A binder for this site on dephospho-CoA kinase from Planctomycetaceae has to solve a mixed chemical problem. Nonpolar side chains lie among acidic and basic ones, on helices and loops alike. Covering a nonpolar patch releases ordered water, whereas covering a charge costs hydration that a polar partner must repay. All structures here are computer models, and every binding outcome is a prediction drawn from them.

Target sequence: MDIPVISLIGGIGSGKSAISQELAKRYAVQVINADEVGHEVLHEPTVIQQLQESFGSEIINGEGQAVRPRIAALVFGETPEHRTNLKRLEDIVHPHIRSRVDHLIQQSIRSGSYDLIILDAALLLEAGWDQVCDLVFFVDVSEEIRLQRVTQNRNWSEEEFRKREFNQLSLVDKKTRAEYTIENNDDLSSAVDQLETYLKQHFQVNL

The starting design, an 80-residue minibinder: SDDDDDEVDAEAFERFFEPTFSEAEDEDDLREQYRRLYFLLKFLMGDPDDDDELERLLTILRRVFLRFMRRRRRRSRRRR

In silico complex, binder last:
């Protein structure tokens, strides 16, 4: 029997990880970190072999590991060859990352140990991971509160917050990709209650 | 050092990103190309212990993306 695969998205400082951690206190939740999967994929012998076949041995160091800056130099540039290399890289890494995530999801389902899977990715929409999820939730928090949270919890300046937010998709774009909105301006328990309500309403899950 | 070269190469990185955006057919395609390059920069240049260089490159990428978005919006207004 399949279990729900969901994700939380939102602006920097919206509390996505805290919501996930608090929900995991109430239910058997498996969190799959897609960014960690990406790092693991680069160490797989099959991926290293395919990278070496496409880009040459110069991108492999003396320890048999891919040297990411050397690959970057081959894919980011002005020439048609750079653009060809960019596509070659994408064709190698995306299938392996997707296959690993799918394997982790299926392994979690087969274990019978979980009520819910949360796909956690810093760049979920930017990397297209929302397509793997059954449901995506936008965590809505005012800019003022998000800035306060990162200042207090991460020791960021306002300049750092604005730079990093400038570099991401806008909150409007993120919200249009989500099926539901959860408000997390106040207490964490209220946000988790909203999430739980949507899960029970949308899925046949005994939460 | 390689760090010094990166700090002085802002114009070079702009030229690295421009061909991908110049081939985009519409605004949605521009956003897709931005997402592709954003992901690949994070994937290739990300360092969980030190991300200052990555954020600099992402800022350059964002500025190039917005420049092409503005050009396309100006062209759309002339055709309307």
């Amino acid at each position: 029997m399949d279990i729900p695969v969901i994700s939380l998205i939102g602006g920097i400082g919206s509390g996505k990880s805290a919501i996930s951690q608090e929900l995991a206190k109430r239910y058997a939740v498996q969190v799959i970190n897609a960014d960690e999967v990406g790092h693991e994929v680069l160490h797989e012998p099959t991926v290293i072999q395919q990278l070496q076949e496409s880009f040459g041995s110069e991108i492999i160091n003396g320890e048999g590991q891919a040297v990411r800056p050397r690959i970057a130099a081959l894919v980011f540039g002005e020439t048609p060859e750079h653009r060809t290399n960019l596509k070659r890289l994408e064709d190698i890494v995306h299938p392996h990352i997707r296959s690993r995530v799918d394997h982790l999801i299926q392994q979690s389902i087969r274990s019978g140990s979980y009520d819910l899977i949360i796909l956690d990715a810093a760049l979920l929409l930017e990397a297209g991971w929302d397509q793997v999820c059954d449901l995506v939730f936008f965590v809505d928090v005012s800019e003022e509160i998000r800035l306060q949270r990162v200042t207090q919890n991460r020791n960021w300046s306002e300049e750092e917050f604005r730079k990093r937010e400038f570099n991401q998709l806008s909150l409007v774009d993120k919200k249009t990709r989500a099926e539901y909105t959860i408000e997390n301006n106040d207490d964490l328990s209220s946000a988790v209650d909203q999430l739980e309500t949507y899960l029970k309403q949308h899925f046949q899950v005994n939460l | 050092s390689d760090d010094d070269d990166d700090e002085v190469d802002a114009e070079a990185f702009e030229r690295f990103f421009e061909p991908t955006f110049s081939e985009a057919e519409d605004e949605d395609d521009l956003r897709e190309q931005y997402r592709r390059l954003y992901f690949l920069l994070k994937f290739l240049m990300g360092d969980p212990d030190d991300d200052d260089e990555l954020e600099r490159l992402l800022t350059i990428l964002r500025r190039v993306f917005l420049r092409f978005m503005r050009r396309r919006r100006r062209r759309s207004r002339r055709r309307r």

Mutations are always in the binder, whose second and third helices make most of the starting contacts. The starting design is the first running best.

## Variant 1: A12S and F39Y

A12, in helix 1, has no steady target contact, while F39, in helix 2, rests on target H94. The variant is expected to be a weaker binder. S12 makes no lasting contact either, Y39 lies against target L123, and binder R63 loses target F166. The shifted packing may be responsible, though serine also favors helices less than alanine does.

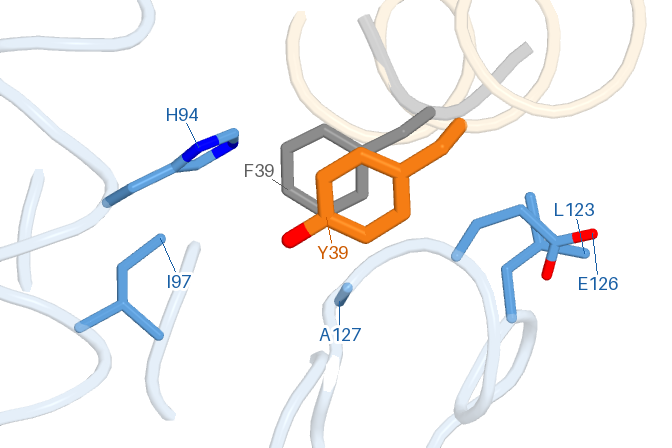
F39Y near target H94 and L123, with the old side chain gray, the new one orange and target residues blue. Only one of the repeated predictions is pictured each time, with dashes for its possible hydrogen bonds; the text counts only contacts that most of the models share.

## Variant 2: K42G, R63A and L66Y

K42 in helix 2 touches target L123, and R63 and L66 in helix 3 lean on target F166. Together the mutations are predicted to destabilize the complex severely. No reliable binding arrangement emerges. Glycine may loosen the helix while the other two changes disturb the cover over F166.

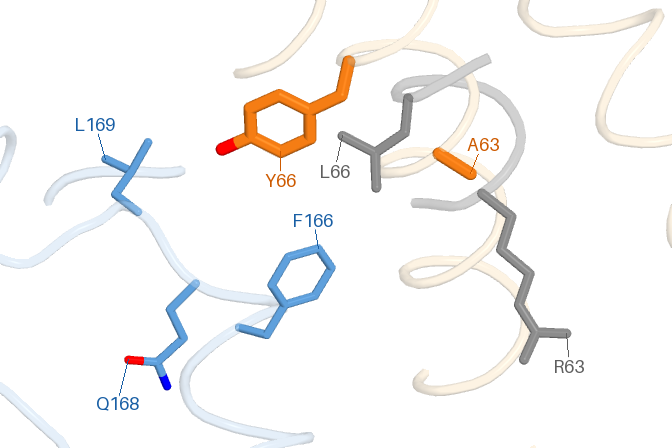
L66Y and R63A beside target F166, Q168 and L169.

## Variant 3: R35N and F39L

R35, in helix 2, contacts target E126 but lies near the like charge of target R177. F39 meets target H94. The pair is predicted to be harmless, with no real gain. N35 keeps E126, L39 reaches target L123 and A127, and binder Y38 loses a hydrogen bond. Relief from repulsion may offset lost contacts.

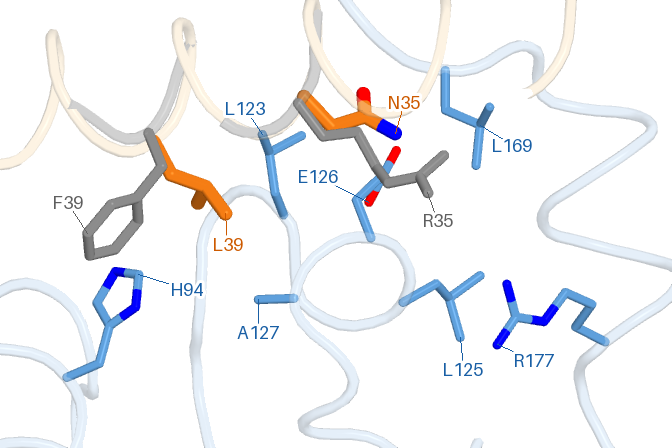
R35N and F39L among target H94, L123, E126 and R177.

## Variant 4: R31H and M45A

In helix 2, R31 grazes target D173, and M45 grazes target R68 and A72. This variant is a poorer predicted binder. The replacements also make only glancing contacts, but binder G46 and R62 lose hydrogen bonds and binder D51 loses its salt bridge to target R164. Peripheral residues may help position the rest of the interface.

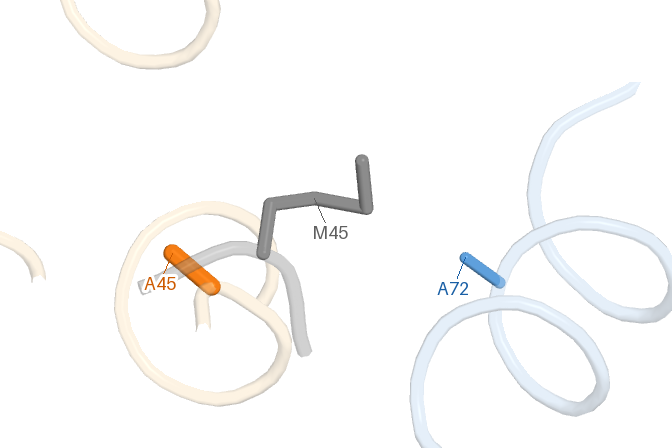
M45A beside target A72.

## Variant 5: F16M, L40N and L44S

F16 in helix 1 covers target F76 and G77. In helix 2, L40 touches target F76, L86 and E90, and L44 touches target I71, A72, F76 and L89. The combination is computed to be highly unfavorable. The binder finds no dependable placement, probably because two polar side chains now face a largely nonpolar patch.

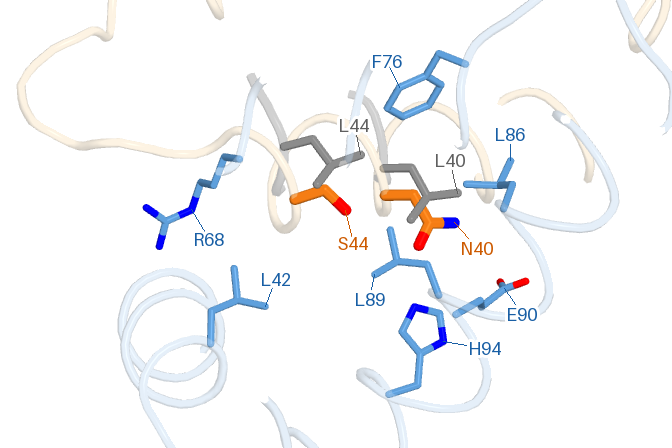
L44S and L40N near target F76, L86 and L89.

## Variant 6: L44K and M45F

L44 nestles among target I71, A72, F76 and L89, while M45 only brushes target R68 and A72. A much weaker binder is expected, and the model offers no trustworthy pose. Burying lysine's charge here would be costly, although the bulkier F45 may contribute.

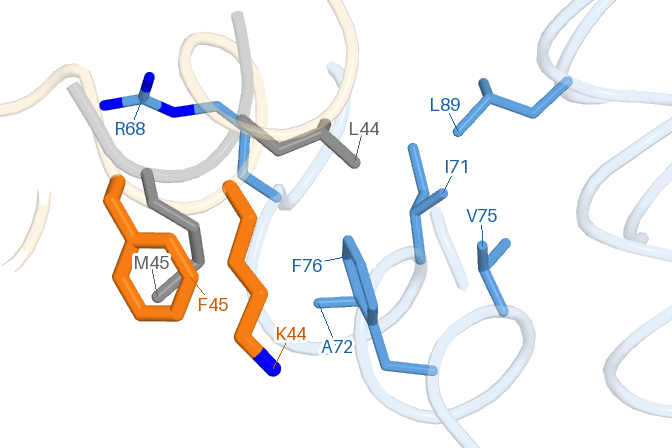
L44K and M45F near target R68, I71, A72 and F76.

## Variant 7: E55R and L66V

E55, in helix 3, forms a salt bridge with target R164 and a hydrogen bond with target N167. L66 contacts target F166. These mutations are predicted to be very harmful, leaving the binding mode unresolved. R55 would likely repel R164, and valine is both shorter than leucine and less suited to a helix.

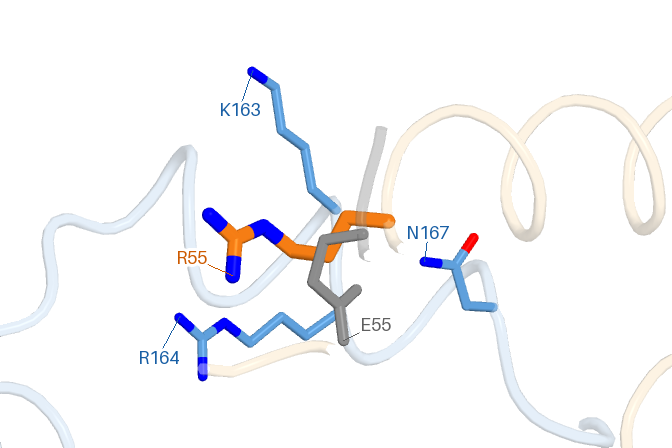
E55R facing target K163, R164 and N167.

## Variant 8: L44F and E55K

L44 occupies the hollow by target I71 and F76, and E55 pairs with target R164. Changing both is predicted to destabilize the complex greatly. No convincing arrangement is found. Phenylalanine may crowd the hollow, or lysine may repel R164, and this variant cannot separate the two.

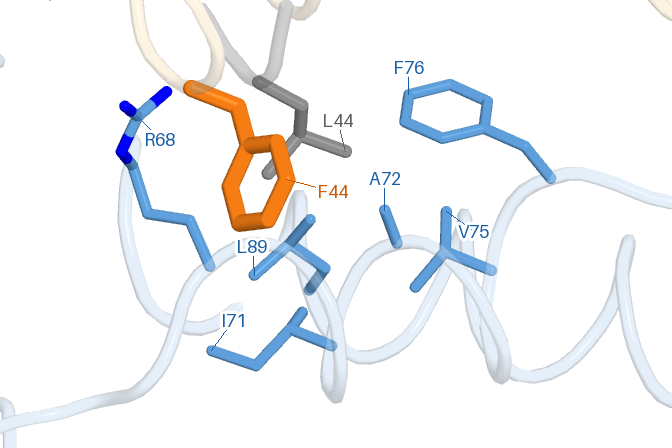
L44F among target I71, A72, F76 and L89.

## Variant 9: Y38R and F43L

In helix 2, Y38 touches target L123, E126 and N167, hydrogen bonding to the N167 backbone. F43 contacts target G38, L42 and V93. The variant is expected to be a stronger binder and becomes the running best. R38 keeps the hydrogen bond, reaches target Q168 and L169, and forms a salt bridge with target E126, as binder K42 now does too. L43 retains G38 and L42. Better charge pairing is a plausible cause, though neither mutation is tested alone.

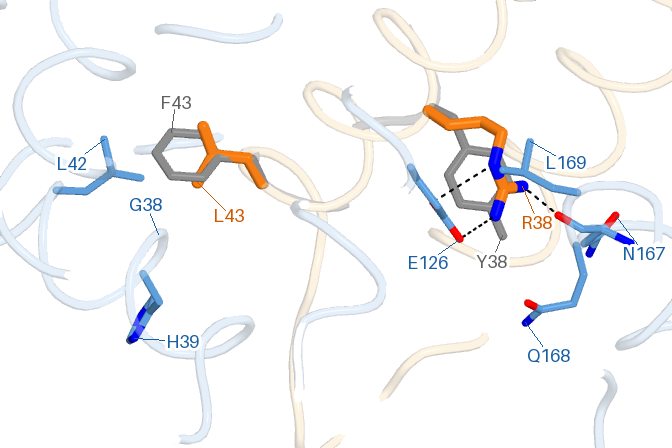
F43L and Y38R with target G38, L42, E126 and N167.

## Variant 10: R36L and R38W

R36 and R38, both in helix 2, form salt bridges with target E90 and E126, respectively. Replacing them is computed to be unfavorable. L36 lies against target L86 and E90, while W38 meets target L123 and keeps the bond to the target N167 backbone. The new nonpolar packing apparently cannot repay two lost ion pairs.

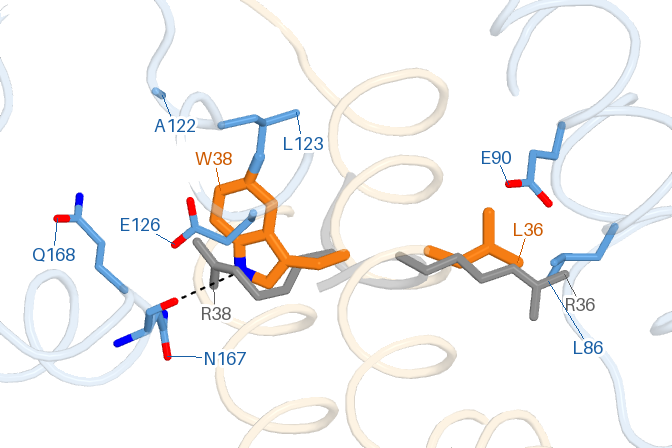
R38W and R36L near target L86, E90, L123 and E126.

## Variant 11: K42Y and E55Q

K42 touches target L123 and pairs with target E126. E55 pairs with target R164 and hydrogen bonds to target N167. The result is a better predicted binder, so both mutations are carried forward. Y42 keeps L123 and gains a backbone hydrogen bond with target H39. Q55 still contacts R164 and bonds to N167, while binder F39 regains target H94. Two salt bridges disappear, suggesting that packing and neutral hydrogen bonds can serve here instead.

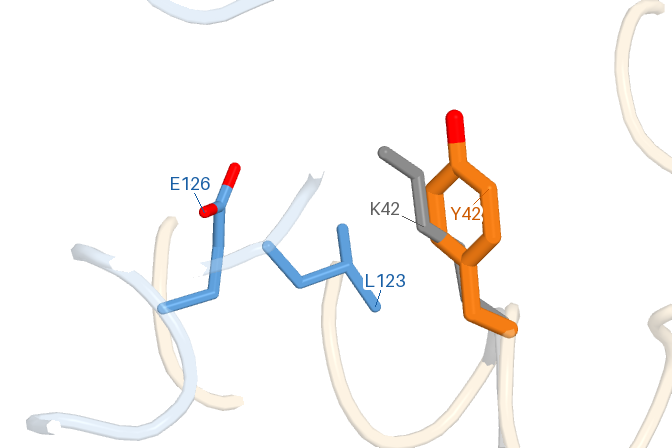
K42Y beside target L123 and E126.

## Variant 12: F16L and F39M

F16 covers target F76, G77 and E78, and F39 now spans target H94, I97, L123, E126 and A127. The pair is predicted to be markedly harmful. L16 loses E78, M39 loses I97, and binder R31 loses a salt bridge to target D173. Flat rings may fit these surfaces better, but the modest contact changes do not fully explain so large a drop.

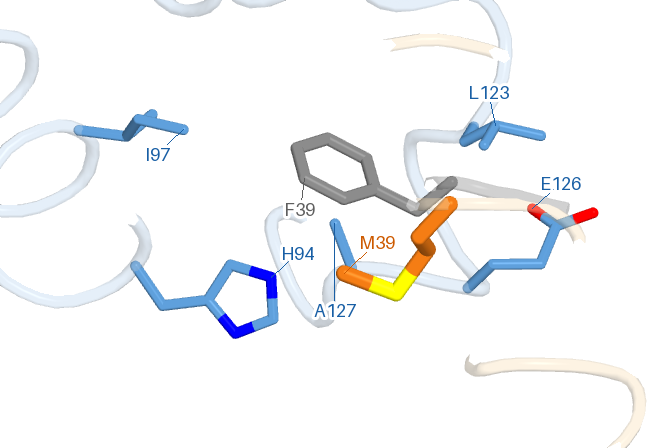
F39M among target H94, I97, L123, E126 and A127.

## Variant 13: P19M, Y34E and R62K

P19 in helix 1 touches target R83, and Y34 in helix 2 touches target L169. R62 in helix 3 rests on target F166 and bonds to its backbone. The trio is predicted to stabilize the complex and joins the running best. M19 adds target E78, binder F13 and M45 gain target F76, and K62 moves its hydrogen bond to the target Q168 backbone. E34 keeps L169 but sits near the like charge of target D173. Removing a proline may regularize helix 1, although credit cannot be assigned.

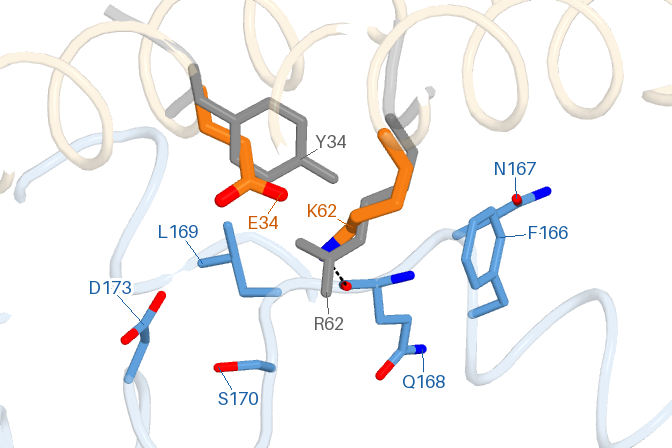
R62K and Y34E near target F166, Q168, L169 and D173.

## Variant 14: F39N, L40I and Q55Y

F39 contacts target H94, I97, E126 and A127, and L40 contacts target F76, L86 and E90. Q55 touches target R164 and hydrogen bonds to target N167. This is a far poorer predicted binder. I40 keeps its contacts and adds target L89, but N39 retains only A127 and Y55 loses the bonds to N167. Those losses are the likelier causes.

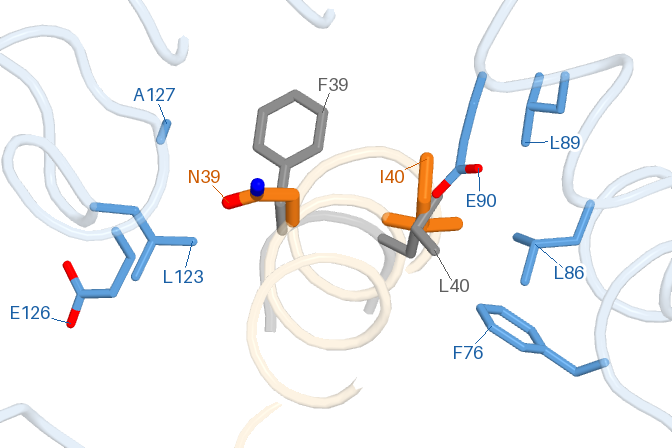
L40I and F39N near target F76, L86, E126 and A127.

## Variant 15: R38N and L41M

R38 links target E126 with the N167 backbone, and L41 in helix 2 leans on target F76. The mutations are computed to be strongly unfavorable, with no credible docking of the binder. Asparagine is uncharged and probably too short to make that link, though M41 may share the blame.

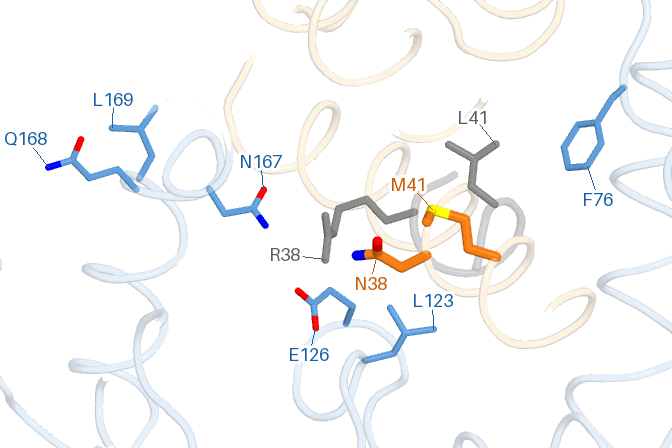
R38N and L41M with target F76, E126 and N167.

## Variant 16: A12S and F39Y

The first pair returns in a changed binder. A12 still lacks a steady contact, while F39 touches target H94, I97, E126 and A127. The change is computed to be roughly neutral, and the running best stands. S12 stays unengaged, and Y39 keeps all four contacts and adds target L123. The contrast with variant 1 suggests that the surrounding residues determine what these mutations cost.

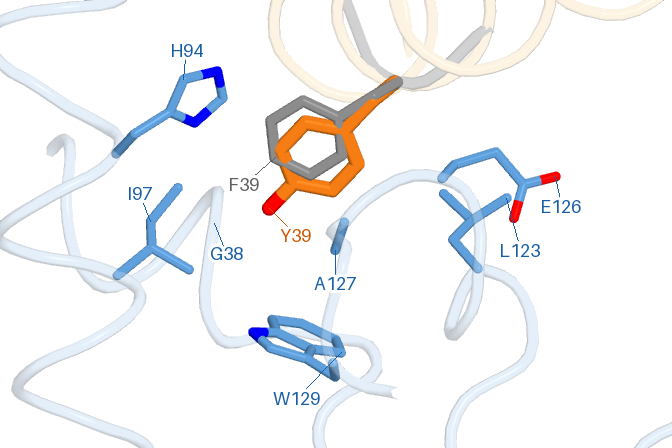
F39Y among target H94, I97, L123, E126 and A127.

## What the target asks of a binder

The best design overall is variant 13, carrying P19M, Y34E, Y38R, K42Y, F43L, E55Q and R62K. It is expected to be a much stronger binder than the start, and its interface is modelled with confidence.

Final sequence: SDDDDDEVDAEAFERFFEMTFSEAEDEDDLREQERRLRFLLYLLMGDPDDDDELQRLLTILKRVFLRFMRRRRRRSRRRR

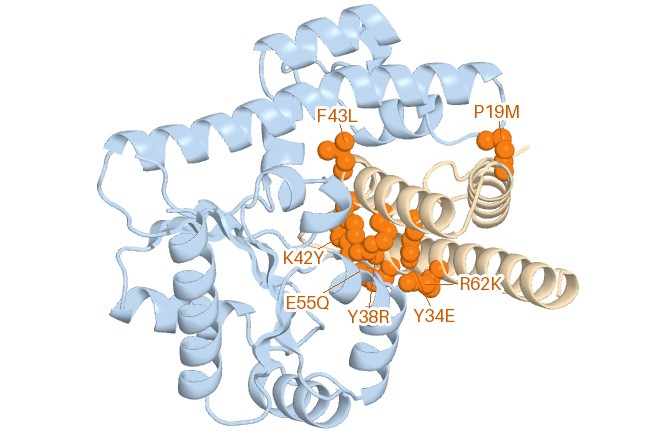
The final complex, with the target pale blue, the binder pale orange and side chains that differ from the start as orange spheres.

Because mutations come in groups, the lessons for single positions are inferences. The predictions favor nonpolar cover around target F76, supplied by binder F16, L40, L41 and L44. They favor an aromatic ring at binder position 39, against target H94 and I97, and accommodate tyrosine at 42 and leucine at 43. Arginines at binder positions 36 and 38 suit target E90 and E126. In helix 3, glutamine at 55 hydrogen bonds to target N167, while K62, R63 and L66 cover target F166.

The predictions argue against polar or charged side chains in the nonpolar cluster, any replacement tried for binder L44, positive charge facing target R164, and short polar residues at binder positions 38 and 39.